Mutational analysis of a nanobody against a beta-hydroxyacyl-ACP dehydratase

Target sequence, from an unclassified Spirochaetota beta-hydroxyacyl-ACP dehydratase: MREINIDIENLIPHRNSMKLLDEIVEIDDNHCITSATVSPDWPLVEDGYASPIILIELAAQTAGVSFGWHEQRKGKKAKAGRGWLVGIKSAEFLKDKIPLQARIVTMVEERRSDEVYAEIAGTAKLGNETIAEMVLQVFRPENE

Starting nanobody sequence: EVQLVESGGGLVQAGGSLRLSCVASGIDLDNDPLAWYRQPPGNERDWVATIFDERTFYADSVKGRFTVSRDNAKNTLYLQMNSLEPEDTATYYCWDLDELIWGQGTLVTVSS

The target site comprised strands and adjoining loops, with nonpolar V25, I33, V105 and M107 among acidic E23, E26 and E109 and basic R2, R103 and K125. Residues are numbered sequentially along each chain, not by an antibody scheme. All structures, and every effect of a mutation on binding, were computed rather than measured. Each step mutated the best design so far, the incumbent, and was compared with it.

Step 1 introduced D98→I and L100→M in CDR3 of the starting nanobody, which could not be placed reliably on the target. Predicted affinity was far higher, and this variant became the incumbent. I98 lay against target V105 and G127 and made a backbone hydrogen bond to target R103, which M100 also contacted. Replacing a carboxylate with a hydrocarbon beside a valine probably helped, although the two mutations were not separated.

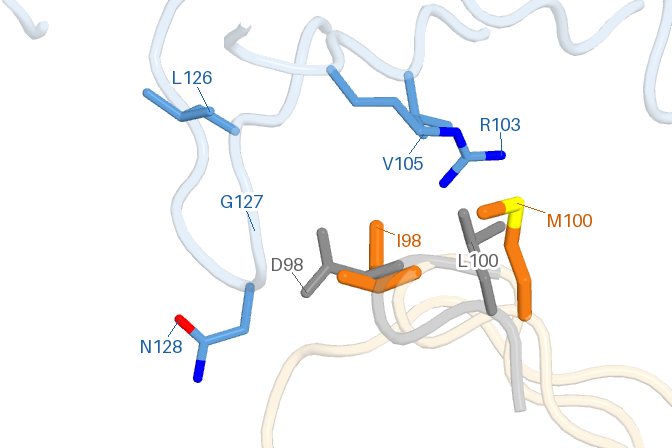
D98→I and L100→M near target R103, V105 and G127, with old side chains gray, new ones orange and target residues blue. Each close-up shows one of several predicted models, with close polar atoms joined by dashes; the description keeps to bonds found in a majority of the models.

Step 2 paired N31→Q in CDR1 with F52→Y in CDR2. N31 had touched target N128 and made a backbone hydrogen bond to K125, while F52 had rested on target I33, M107, T123 and K125. Computed binding went down sharply. Y52 kept the same neighbors, but Q31 retained only the contact with target N128. The lost hydrogen bond, or the cost of burying a hydroxyl in a largely nonpolar patch, may have been responsible.

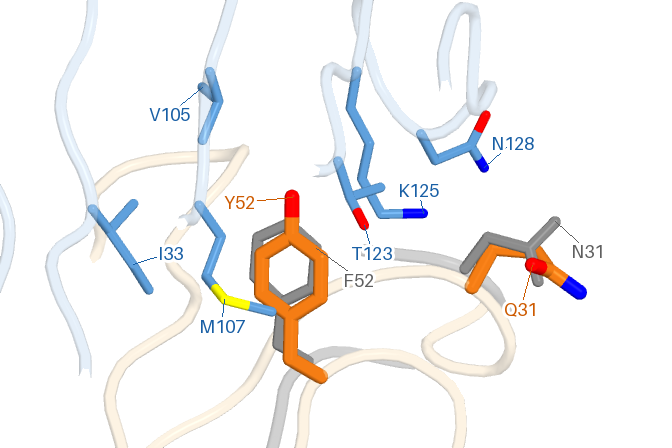
F52→Y and N31→Q beside target I33, M107, K125 and N128.

Step 3 combined F57→L in CDR2 with L97→P in CDR3. F57 had covered target H31, M107 and E109; L97 had touched target V25 and I33, with a backbone hydrogen bond to R103. The variant came out behind in the prediction. L57 kept its partners, P97 lost target I33, and binder R45 gained a backbone hydrogen bond to target R2. Thinner packing from either smaller side chain was a plausible cause.

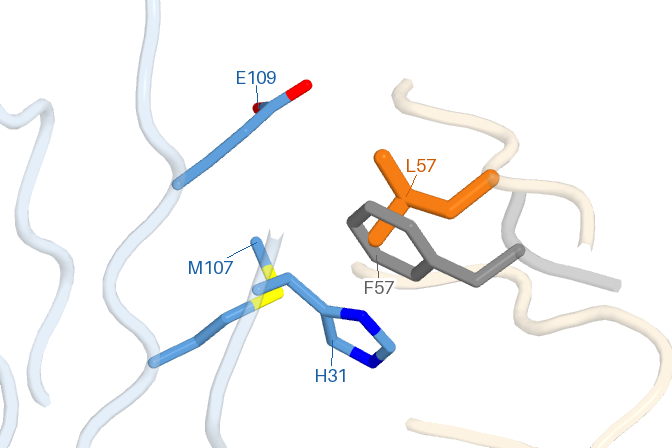
F57→L beside target H31, M107 and E109.

In step 4, F57→L was joined by R55→E, at a CDR2 arginine that had formed a salt bridge with target E109. Predicted binding was much weaker, and the nanobody had no dependable placement. The new glutamate would probably repel target E109, compounding any cost of losing the ring at binder position 57.

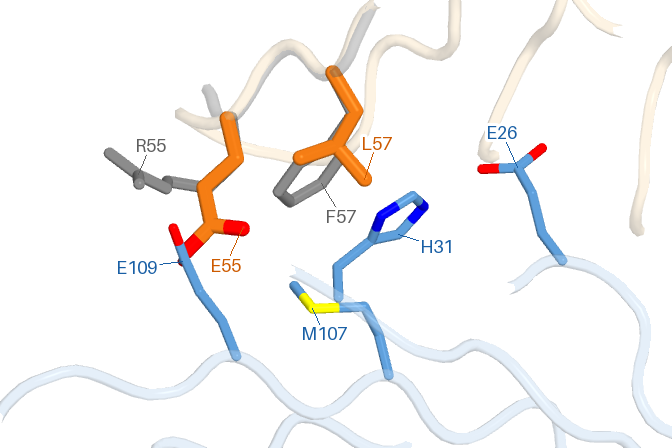
R55→E and F57→L, laid onto the earlier design's pose, near target H31, M107 and E109.

Step 5 made two CDR2 mutations, T50→R and D53→W. T50 had hydrogen-bonded to target E26, and D53 had formed a salt bridge with target K125. The variant was predicted to bind far worse, with no reliable binding mode. Two short polar residues had given way to bulky ones, so crowding and lost pairing may have outweighed any attraction between the arginine and target E26.

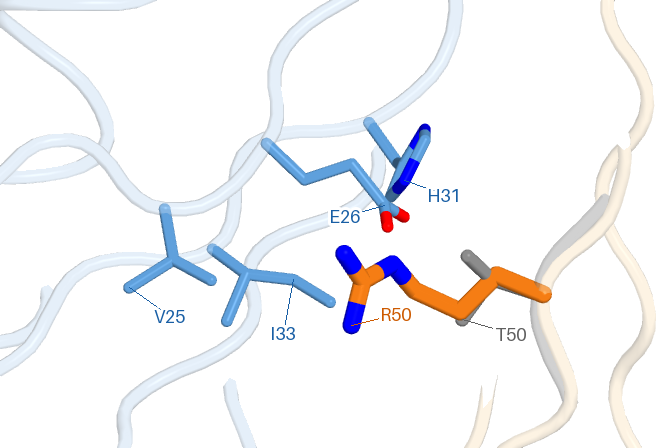
T50→R, laid onto the earlier design's pose, near target V25, E26, H31 and I33.

Step 6 tested P33→A in CDR1, where the proline had leaned on target K125, with I98→F, at the contact with target V105, G127 and R103. Predicted affinity was much lower. A33 made no lasting contact. F98 additionally reached target K125 and N128 but lost the backbone hydrogen bond to R103, suggesting that the ring displaced CDR3. A new salt bridge between binder D46 and target R2 did not compensate.

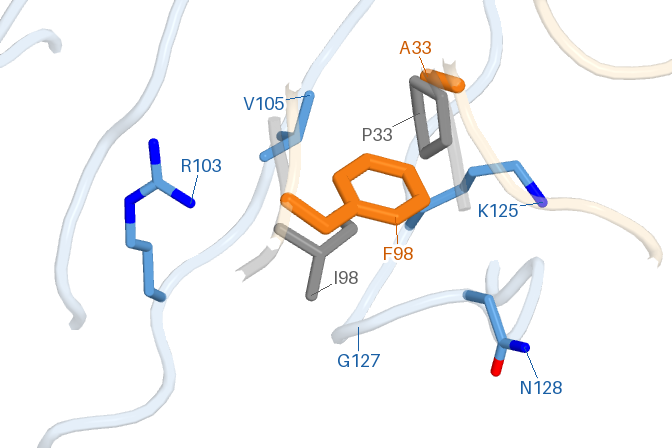
I98→F and P33→A among target R103, V105, K125, G127 and N128.

Step 7 introduced A35→R, at a CDR1 residue that had only grazed target E26, and F57→Y, at the ring over target H31, M107 and E109. Computed binding went down steeply, and no well-defined complex emerged. There may have been too little room for the arginine or the added hydroxyl.

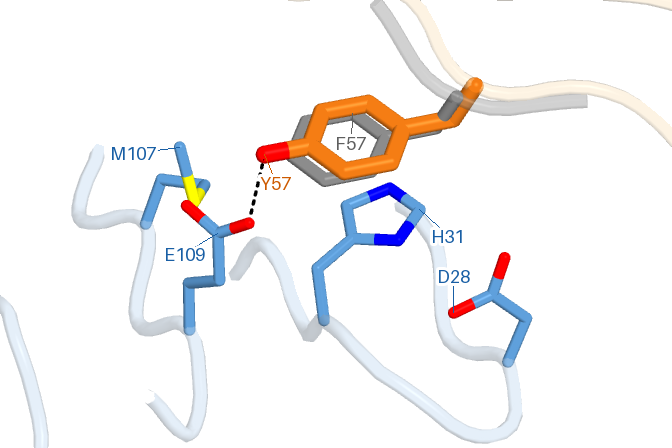
F57→Y near target D28, H31, M107 and E109.

Step 8 combined F52→W with M100→E. F52 had contacted target I33, M107, T123 and K125, and M100 had lain along target R103. Predicted binding was stronger, and both mutations were carried forward. W52 kept those contacts and extended to target V105, while E100 formed a salt bridge with target R103 despite approaching the like-charged E23. Broader nonpolar coverage by the indole, the new charge pair, or both could account for the gain.

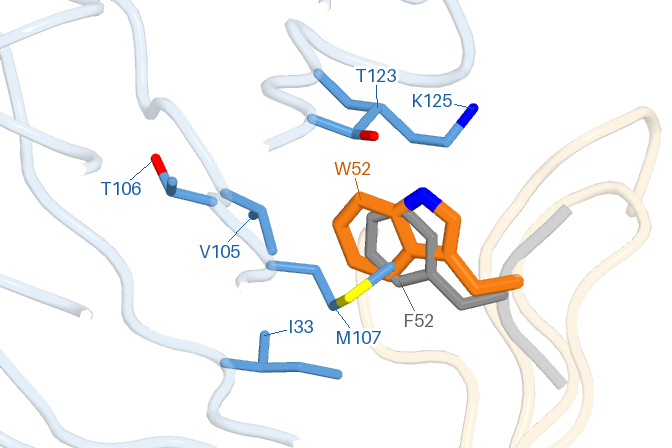
F52→W against target I33, V105, M107, T123 and K125.

Step 9 applied W52→Q and R55→Y, replacing that indole and the arginine paired with target E109. The variant came out far behind in the prediction and could not be positioned with confidence. Glutamine, smaller and polar, was probably a poor substitute for an aromatic ring on the target's nonpolar patch.

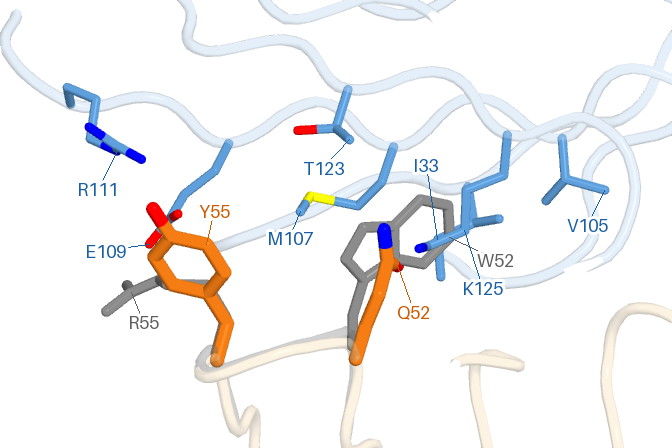
W52→Q and R55→Y, laid onto the earlier design's pose, near target I33, V105, M107 and E109.

Step 10 paired W52→Q with F57→L, exchanging both rings that had touched target M107. Predicted affinity was again far lower, with no trustworthy placement. Because binder R55 was intact this time, the result pointed to aromatic packing by CDR2, without showing how much each ring contributed.

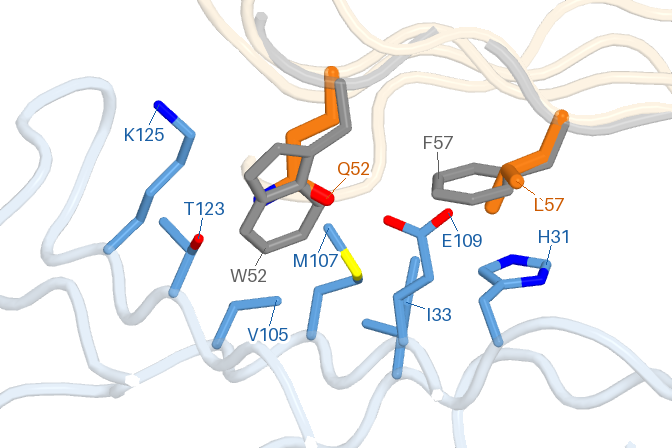
W52→Q and F57→L, laid onto the earlier design's pose, near target H31, I33, V105 and M107.

Step 11 introduced P33→W, at the contact with target K125, and I98→P, at the contact with target V105, G127 and R103. The variant was predicted to bind much worse. W33 reached target V25, I33 and V105, whereas P98 touched only target G127 and N128. Binder residues 97 and 98 both lost their backbone hydrogen bonds to target R103, and L97 left target I33. Proline lacks an amide hydrogen and restricts the backbone, which may have broken this pairing, though the bulky tryptophan could also have pushed CDR3 aside.

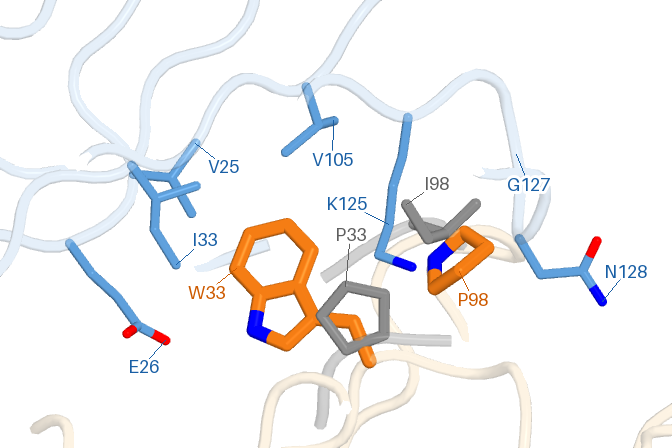
I98→P and P33→W near target V25, I33, V105, G127 and N128.

Step 12 tested D30→L, at a CDR1 residue that had brushed target N128, with T50→V, at the hydrogen bond to target E26. Predicted binding was far weaker, and the complex was poorly defined. Valine resembles threonine in shape but has no hydroxyl, so loss of that bond was a likely factor; an effect of L30 could not be excluded.

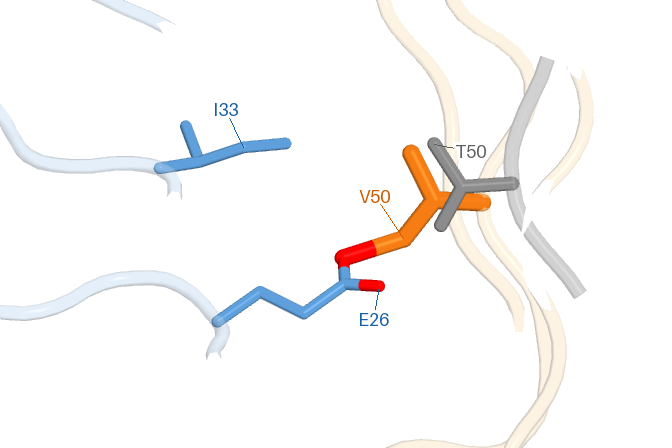
T50→V beside target E26 and I33.

Step 13 brought together P33→L and R55→N, at residues that had engaged target K125 and E109, respectively. Computed binding went down greatly, leaving no reliable contacts to explain the change. All three replacements of binder P33 had accompanied large losses, suggesting that its rigid ring shaped CDR1, although none was tested alone.

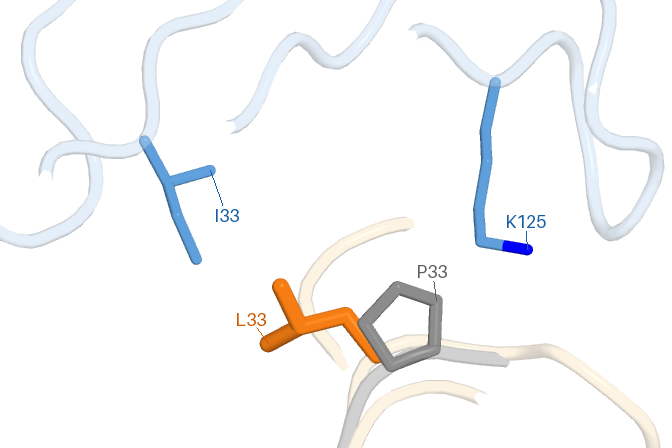
P33→L, laid onto the earlier design's pose, near target I33 and K125.

Step 14 combined N31→G with L97→I. In this incumbent, N31 had contacted only target N128, while L97 had touched target V25 and I33 and made a backbone hydrogen bond to R103. The variant came out ahead in the prediction and became the incumbent. G31 made a backbone hydrogen bond to target K125, and binder D30 gained one to target N128. I97 kept its hydrogen bond but lost its packing, and binder W102 lost contact with target M1. Glycine's conformational freedom may have let CDR1 settle closer to the target, outweighing those losses.

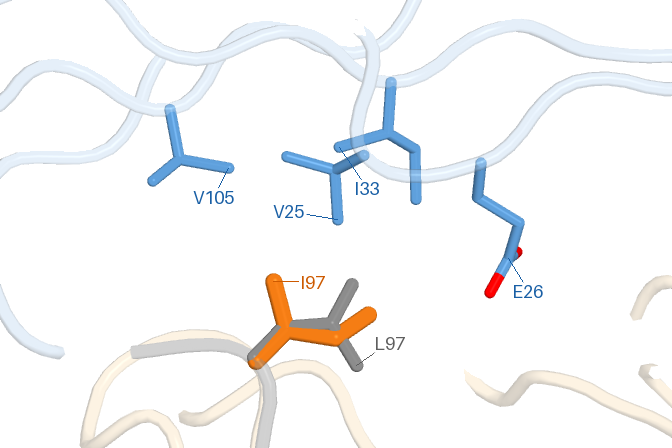
L97→I near target V25, E26, I33 and V105.

Step 15 made R55→S and Y58→N in CDR2. R55 had paired with target E109 while lying close to the positively charged target R111, and Y58 had scarcely reached target D28. Predicted affinity was essentially unchanged, and the incumbent stayed. S55 and N58 made only marginal contacts, and binder W95 lost its contact with target R2. The salt bridge may have been worth little because the nearby repulsion offset it.

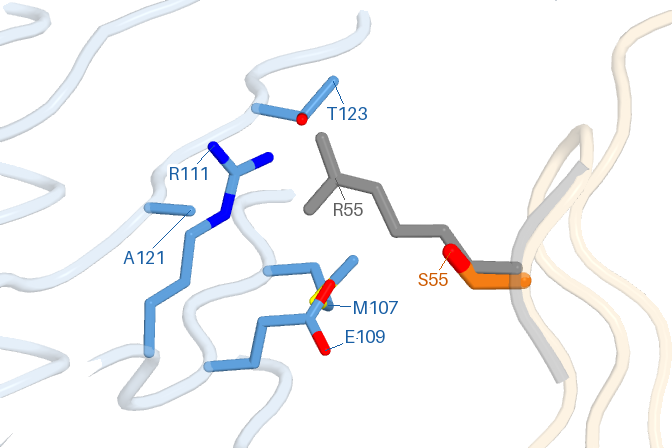
R55→S near target M107, E109 and R111.

Step 16 introduced G31→S, at the backbone hydrogen bond to target K125, and I98→L, at the contact with target V105, G127 and R103. Predicted binding was much weaker. S31 bonded instead to the backbone of target N128, and L98 lost target G127. Binder D30 and W95 also lost their links to target N128 and R2, respectively. So large a loss from modest substitutions suggested a close fit at one or both positions.

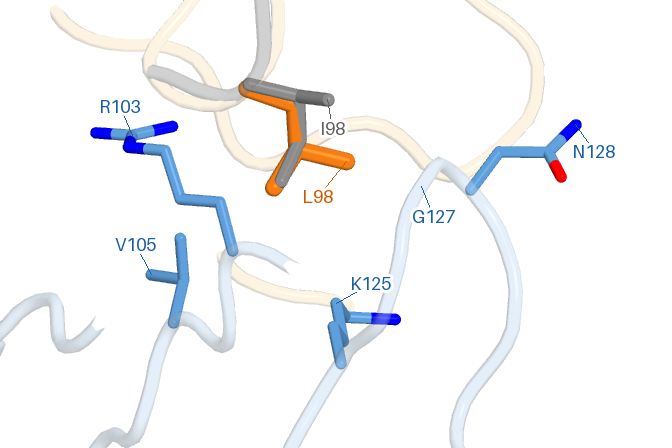
I98→L beside target R103, V105 and G127.

Step 17 paired D32→F, at a CDR1 residue in faint contact with target N128, with R55→L, at the arginine near target E109 and R111. Computed binding stayed about level, and neither mutation was kept. F32 rested against target N128, L55 skimmed target M107 and E109, and binder W52 lost a contact with target T106. The salt bridge again appeared dispensable, unless the new packing had masked its loss.

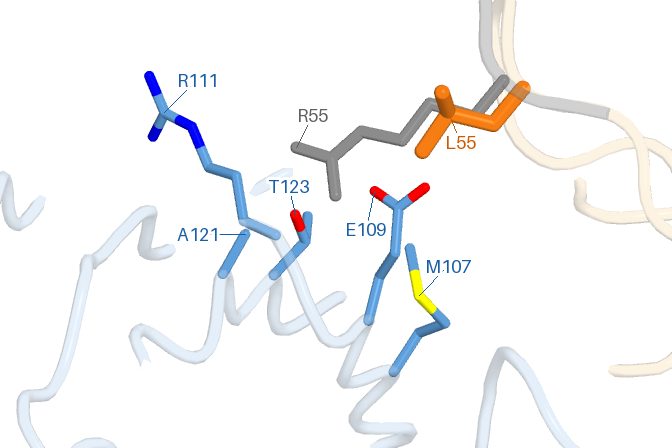
R55→L near target M107, E109 and R111.

The best design was that of step 14, carrying N31→G, F52→W, L97→I, D98→I and L100→E. Its predicted affinity was far higher than that of the starting nanobody, and its interface was modelled with confidence.

Final sequence: EVQLVESGGGLVQAGGSLRLSCVASGIDLDGDPLAWYRQPPGNERDWVATIWDERTFYADSVKGRFTVSRDNAKNTLYLQMNSLEPEDTATYYCWDIIEEIWGQGTLVTVSS

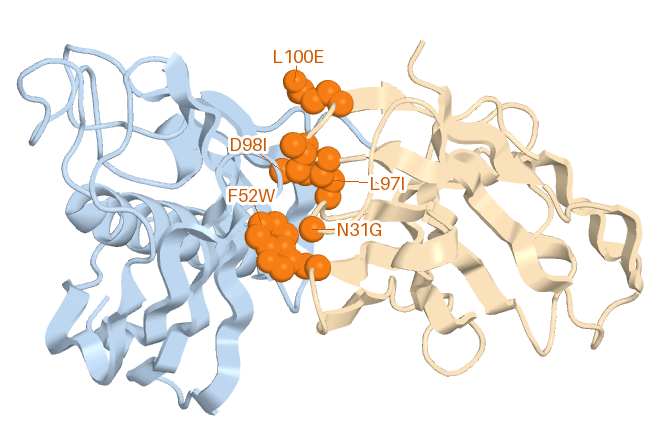
The final complex, with the target pale blue, the binder pale orange and side chains that differ from the start as orange spheres.

Overall, the predictions favored aromatic CDR2 residues, W52 and F57, over the target patch around I33, V105 and M107, flanked by short polar partners: binder T50 for target E26 and binder D53 for target K125. In CDR3 they favored the branched, nonpolar I98 against target V105 and G127, backbone hydrogen bonds from residues 97 and 98 to target R103, and an acidic E100 pairing with target R2 and R103. In CDR1 they favored G31 and P33 beside target K125. The binder's framework added W47 at target E26, and Y37 and W102 at target R2. Binder position 55 tolerated serine or leucine in the pairs tested.

Because mutations always came in pairs, each single-residue preference remained an inference. With that caution, the predictions argued against removing the binder's CDR2 rings or adding hydroxyls to them, replacing P33, T50 or I98, crowding position 35, and placing an acid at position 55 opposite target E109.